Designing a minibinder for a DUF2288 domain-containing protein

The target is a DUF2288 domain-containing protein from Gammaproteobacteria.

Target sequence: MNDEERTLRARLNAETGKLEWPEVERHFARGAVVKVSASLDLVEVAARMAGDDVAAIRGWMEAGTLCRASDDDARIWGARRPLFWAVVAAPWLLVQEIEYSDAP

Starting binder sequence: SEERRRELREKRREIREELRELEEKILNIYRAFRRNGGGISEDEYKKLIEELWKELRKLQDEFWDILMLLIELAD

This is the structural model for those sequences.
């Protein structure tokens, strides 16, 4: 990871925030939402999306860990109302469901 | 195919700029709506930005499609 990537990741990490479904829904309506699996590092995904790292993006899509949010996702999210970690990787809003756990 | 990739990247740059400009326009309308009541109702706000959101969605879809094509053309 070079210095430029390290700086970008630090900025994206600082810009990552918590959103609820109603806020995510506004971005979904304009087609901007990309769903990121809880197994991935959201900031790394955001950095690669912002840089159009086609190889990384393809790999994640083939693994099923990154995809554009679907109408089914929106319906499920509307019912469950999860919290999301969210970060902008223009023109996308990347969202990752926050897993309920025994975390402190 | 190399010329195809160049054309797609160029179009993507254009769409990214259009998206940025449109997003800023929508944000400015939102700020006007929230500031001191803004002089506009929620219904007026929805009407004002509905066409902009439709345009934004079309650009987002096109940007996604271009990304998918670039993925297809990569090794």
């Amino acid at each position: 990871m070079n210095d430029e990537e390290r700086t970008l990741r630090a900025r994206l990490n600082a810009e990552t925030g918590k959103l609820e479904w109603p806020e995510v829904e506004r971005h979904f309506a304009r087609g901007a939402v990309v769903k990121v699996s809880a197994s991935l590092d959201l900031v790394e995904v955001a950095a690669r999306m912002a840089g159009d790292d086609v190889a990384a993006i393809r790999g994640w899509m083939e693994a099923g860990t990154l995809c554009r949010a679907s109408d089914d996702d929106a319906r499920i999210w509307g019912a469950r109302r999860p919290l999301f970690w969210a970060v902008v990787a223009a023109p996308w809003l990347l969202v990752q469901e926050i897993e309920y756990s025994d975390a402190p | 195919s190399e010329e195809r990739r160049r054309e797609l990247r160029e179009k993507r740059r254009e769409i990214r700029e259009e998206l940025r400009e449109l997003e800023e326009k929508i944000l400015n309308i939102y700020r006007a709506f929230r500031r001191n009541g803004g002089g506009i109702s929620e219904d007026e706000y929805k009407k004002l930005i509905e066409e902009l959101w439709k345009e934004l969605r079309k650009l987002q879809d096109e940007f996604w499609d271009i990304l998918m094509l670039l993925i297809e053309l990569a090794d």

Every structure and binding effect described here is computed, and none is measured.

1. Q: What do the binder mutations E23->R and R57->D do together? A: They are predicted to be severely damaging, and the binder finds no reliable placement. In the starting design, E23 on helix 1 forms a salt bridge with target R30, while R57 on helix 2 lies against target R30 and G31 and hydrogen-bonds to the A29 backbone. Two positive charges may now clash at R30, but either reversal could be responsible.

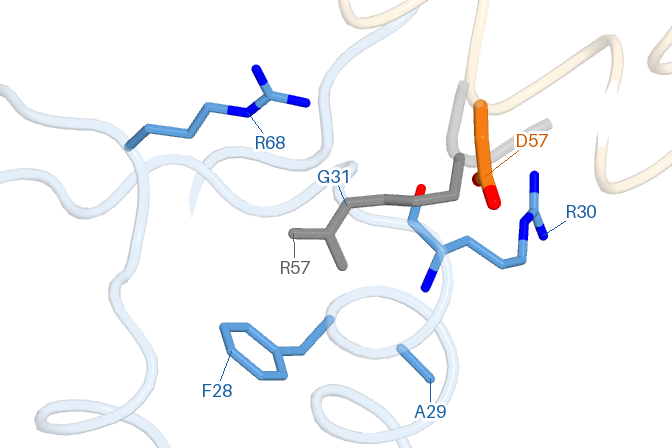
R57->D near target A29, R30 and G31, with the old side chain gray, the new one orange and target residues blue. In every panel, a dashed line is a polar contact in that particular model; some don't hold up in repeat predictions, and the text doesn't count them.

2. Q: How does L67->P in helix 2 fare? A: It ranks about level with the incumbent. The leucine only grazes target D52 and I57, and the proline rests on I57. Binder W64 and Q60 gain contacts while binder R57 loses some, perhaps offsetting each other, although proline usually strains a helix.

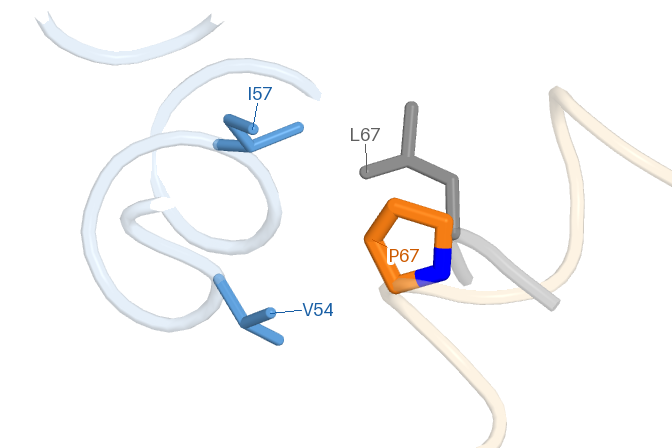
L67->P beside target V54 and I57, with the old binder overlaid on the new pose.

3. Q: What about L19->M with Q60->E? A: The pair is predicted to be tolerated. Methionine keeps the leucine's hydrophobic contact with target P91. Glutamate stays against target G31 and A32, trading a hydrogen bond to the P91 backbone for a salt bridge with R30.

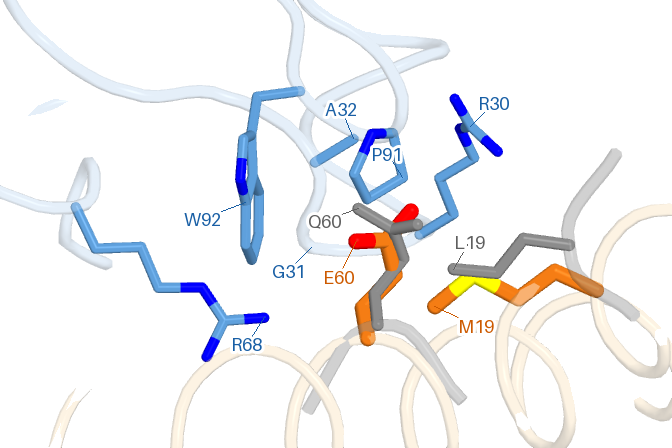
Q60->E and L19->M with target R30, G31, A32 and P91.

4. Q: What follows from E23->Y and R57->L? A: The calculation strongly disfavors them, and no dependable binding arrangement emerges. Neither tyrosine nor leucine can form a salt bridge or reproduce arginine's polar tip. As in design 1, losing the pairing of binder E23 with target R30 is a plausible cause, but position 57 changes too.

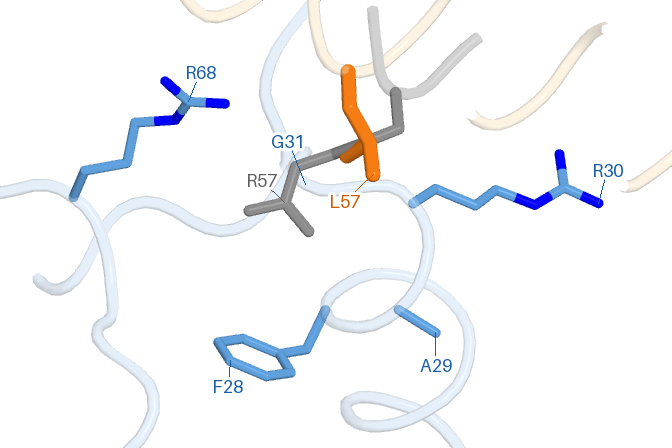
R57->L near target A29, R30 and G31.

5. Q: How do R16->L and D61->E compare with the incumbent? A: The ranking hardly moves. Position 16 gives up a salt bridge with target D52 and instead leans on target P91, a reasonable partner for leucine. The longer acid at 61 preserves the salt bridge to target R68.

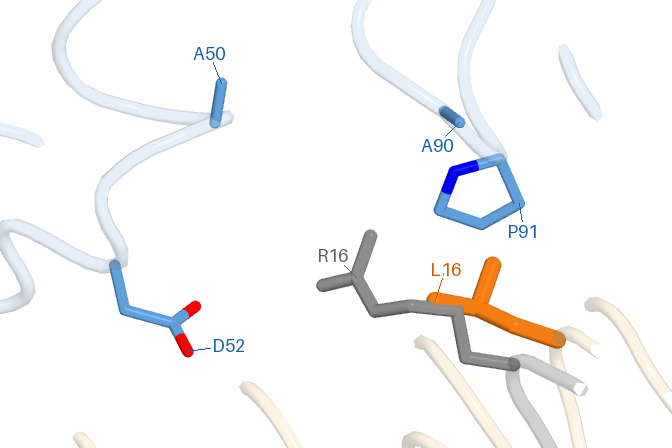
R16->L with target D52, A90 and P91.

6. Q: What happens with Q60->Y alone? A: It is predicted to be advantageous and becomes the incumbent. Tyrosine retains glutamine's contacts with target G31 and A32 and its hydrogen bond to the P91 backbone. It adds packing against target R30, P91 and W92, plus a hydrogen bond to R30. A ring with a polar tip seems well suited to bridging these two stretches of the target.

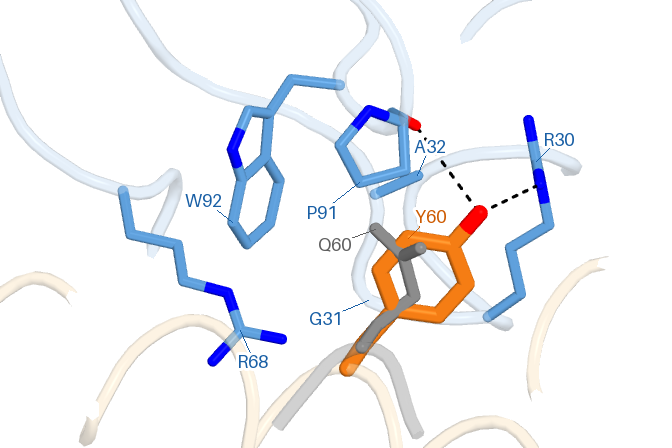
Q60->Y among target R30, G31, A32, P91 and W92.

7. Q: What is the effect of L56->R with Y60->R? A: This design ranks far worse, with no trustworthy model of the complex. Both L56 and Y60 lie against target R30 in the incumbent. Replacing them probably crowds positive charge around that arginine as well as removing the ring, though the two mutations cannot be judged separately.

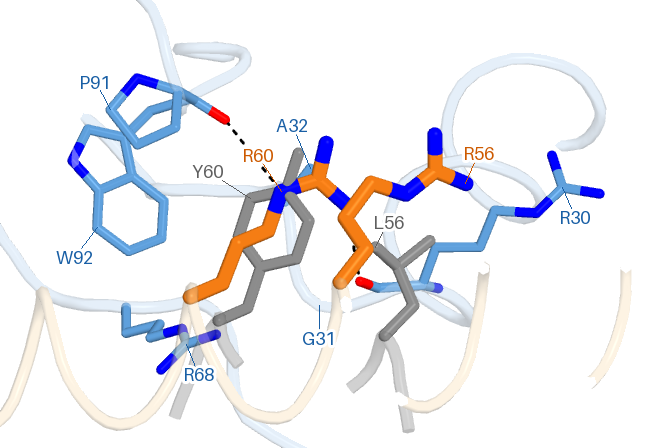
Y60->R and L56->R near target R30, P91 and W92.

8. Q: And D75->Y, at the binder's C-terminus? A: The calculation disfavors it. Aspartate forms a salt bridge with target R58, whereas tyrosine only rests against it. Charge pairing appears to be worth more here than extra bulk.

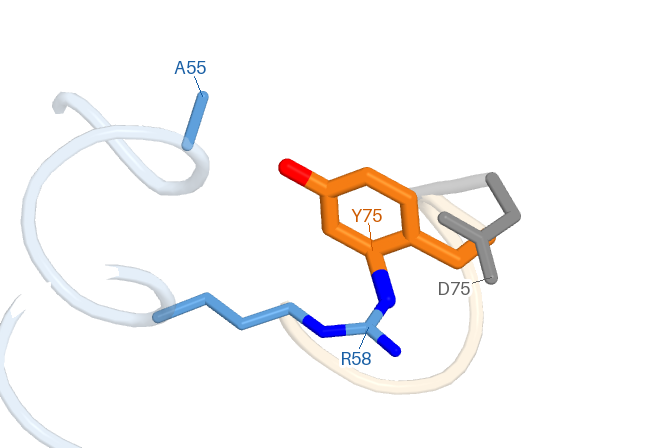
D75->Y beside target A55 and R58.

9. Q: Where do W53->R and M68->L rank? A: They come out roughly even with the incumbent. Tryptophan covers target A29 and R30, while arginine makes no lasting contact. Leucine takes over methionine's packing on target M61, and binder W64 and L67 pick up contacts that may compensate for the lost ring.

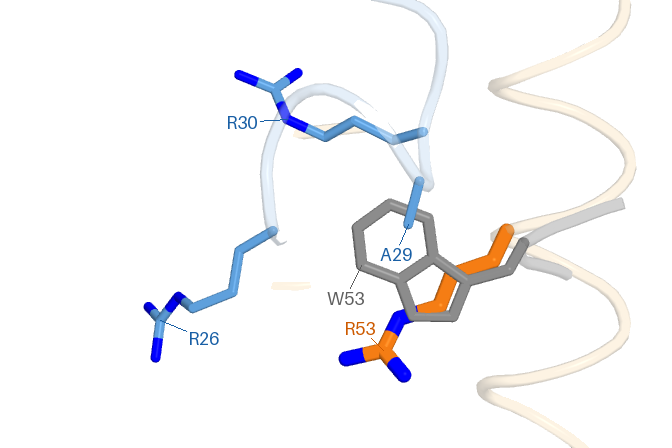
W53->R near target R26, A29 and R30.

10. Q: What comes of R12->K and F63->W? A: Both together are predicted to be tolerated. Each keeps its chemistry and its partners: lysine still pairs with target D52, and the larger ring still sits on target P91 and W92.

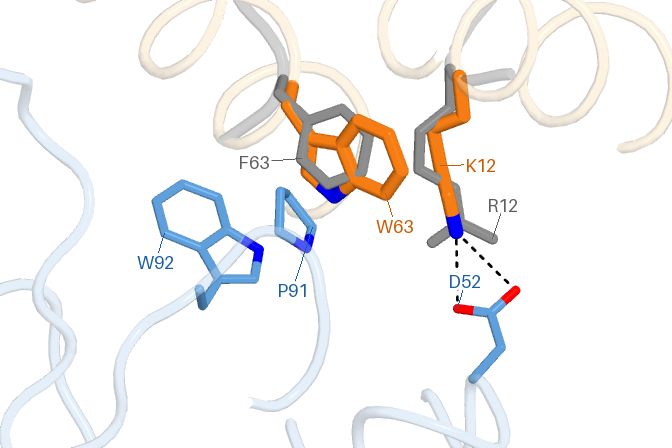
F63->W and R12->K with target D52, P91 and W92.

11. Q: How does R57->Q fare by itself? A: It ranks worse. Glutamine removes a positive charge near target R68, keeps touching R30 and hydrogen-bonds to the A29 backbone, but no longer reaches G31. Binder W53 also loses contact with target A29, and binder Y60 loses its hydrogen bond to R30. These losses may outweigh any relief of repulsion.

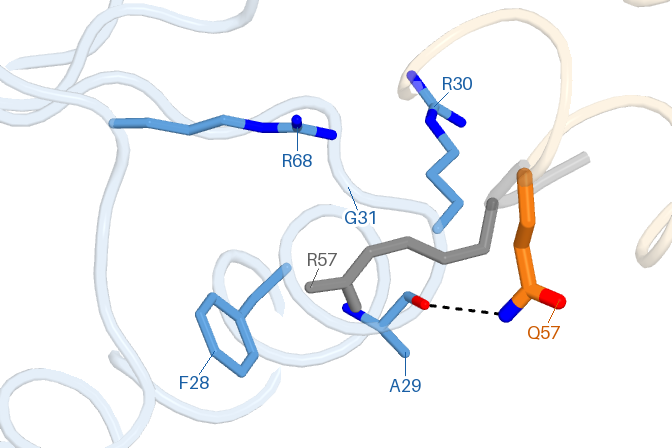
R57->Q with target A29, R30, G31 and R68.

12. Q: What does W53->R do alongside L70->S? A: The calculation strongly favors this design, which becomes the incumbent. Position 53 again loses its hold on target A29 and R30, and serine, like leucine, merely brushes target V54. The contacts do not explain the gain. The contrast with design 9 points toward S70, but that design also carries M68->L, and L70->S is never tested alone.

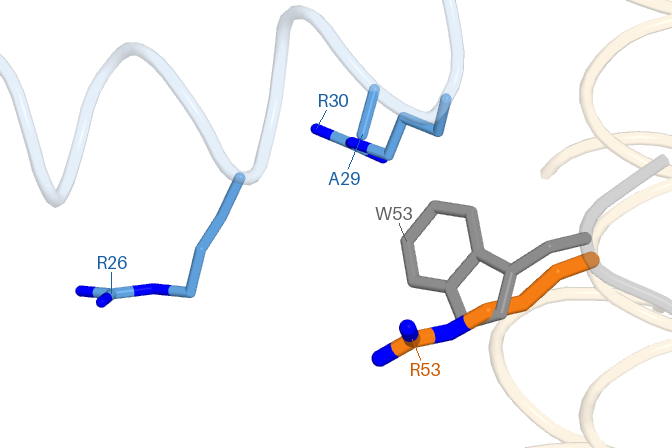
W53->R beside target R26, A29 and R30.

13. Q: What about Y60->H with A74->L? A: The pair ranks better and is carried forward. Histidine keeps a ring against target G31, A32, P91 and W92 and hydrogen-bonds to the backbones of both R30 and P91. Alanine scarcely reaches the target, whereas leucine lies across its V54, A55 and R58. Binder L67 and S70 also settle onto that target helix, although binder I71 loses touch with target I57. Either mutation, or both, could supply the benefit.

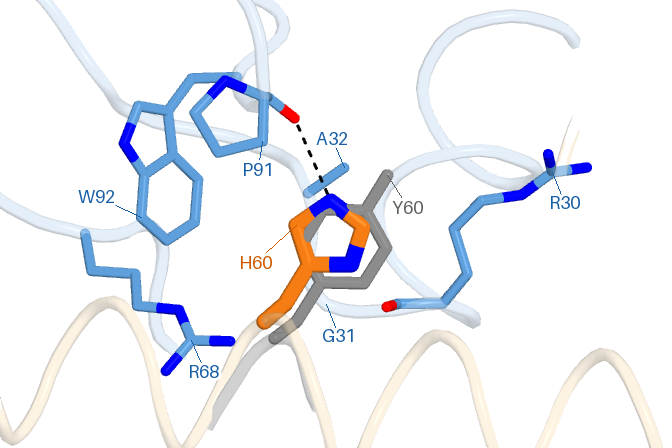
Y60->H among target R30, G31, A32, P91 and W92.

14. Q: How do L19->I, I26->R and R57->H perform together? A: They are predicted to be advantageous, giving a new incumbent. Isoleucine keeps the contact with target P91, and binder position 26 stays off the interface. Arginine's hydrogen bonds to the target F28 and A29 backbone give way to histidine packing on R30 and G31, with a backbone-to-backbone bond to R30. Binder R53 now hydrogen-bonds to the target A29 backbone. This rearrangement may help, but no mutation is isolated.

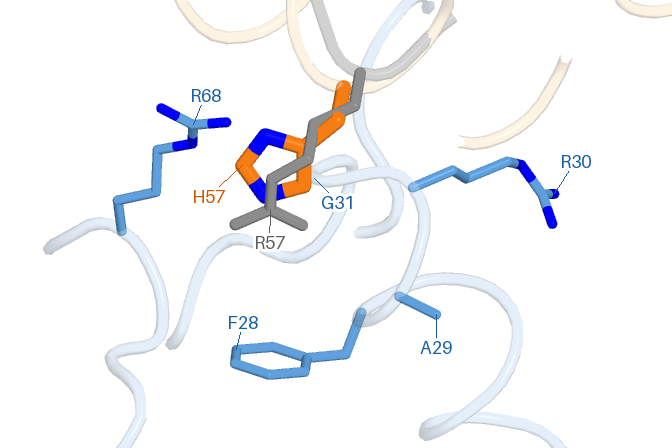
R57->H with target F28, A29, R30 and G31.

15. Q: What do R9->K, K11->E and R13->A on helix 1 change? A: The calculation sees little difference. Lysine still touches target D52 but lacks arginine's salt bridge, which may be dispensable with binder R12 also serving that acid. Positions 11 and 13 have no persistent target contact before or after.

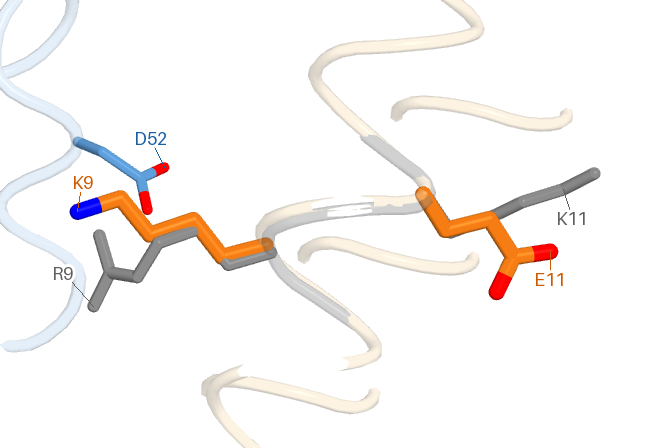
R9->K and K11->E with target D52.

16. Q: What is the result of L56->F, L67->V and L74->F? A: The combination is predicted to be damaging. F56 still lies on target R30, but the shorter V67 no longer reaches target I57, and F74 keeps target V54 and A55 while losing R58. Binder R9 and R16 also lose packing. Leucine may simply fit better along the target helix, though the blame cannot be divided.

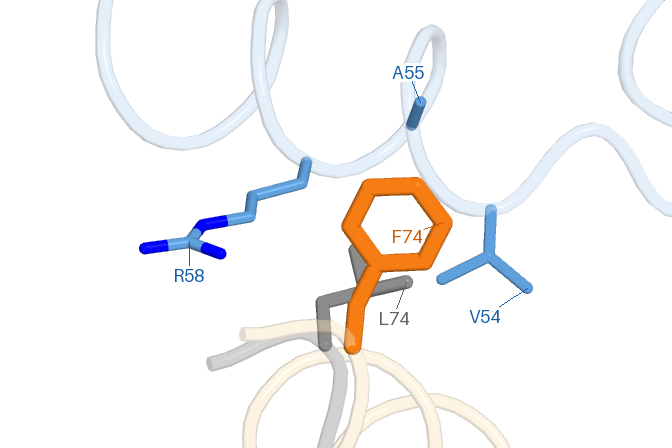
L74->F beside target V54, A55 and R58.

The best design is design 14, which ranks far better than the start and has a confidently predicted interface. It carries L19->I, I26->R, W53->R, R57->H, A74->L, L70->S and Q60->H, the last by way of tyrosine.

Final binder sequence: SEERRRELREKRREIREEIRELEEKRLNIYRAFRRNGGGISEDEYKKLIEELRKELHKLHDEFWDILMLSIELLD

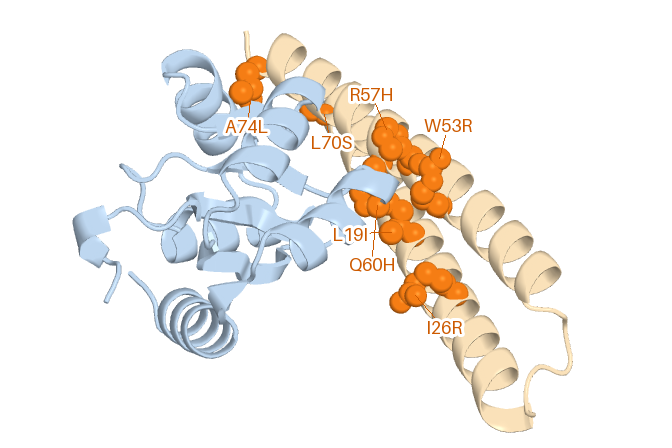
The final complex, with the target pale blue, the binder pale orange and side chains that differ from the start as orange spheres.

What does this target want from a binder? The predictions favor a ring capable of hydrogen bonding at binder position 60, tyrosine or histidine, between the target's R30 to A32 stretch and its P91 and W92. Hydrophobic residues at 19 and aromatics at 63 also cover P91, while binder W64 lies across target M61, R68 and W92. Around target R30, the best design uses E23, R53, L56 and H57. Along the target helix from V54 to M61, it places L67, M68, I71 and L74, with a small serine at 70.

The calculation also favors complementary charges: acids at binder positions 23, 61 and 75 for target R30, R68 and R58, and basic residues among 9, 12 and 16 for target D52. It disfavors Q57 and Y75 individually, and F56, V67 and F74 as a set. The largest predicted losses, all from paired mutations, come from replacing E23 together with R57, or putting arginine at both 56 and 60, next to target R30.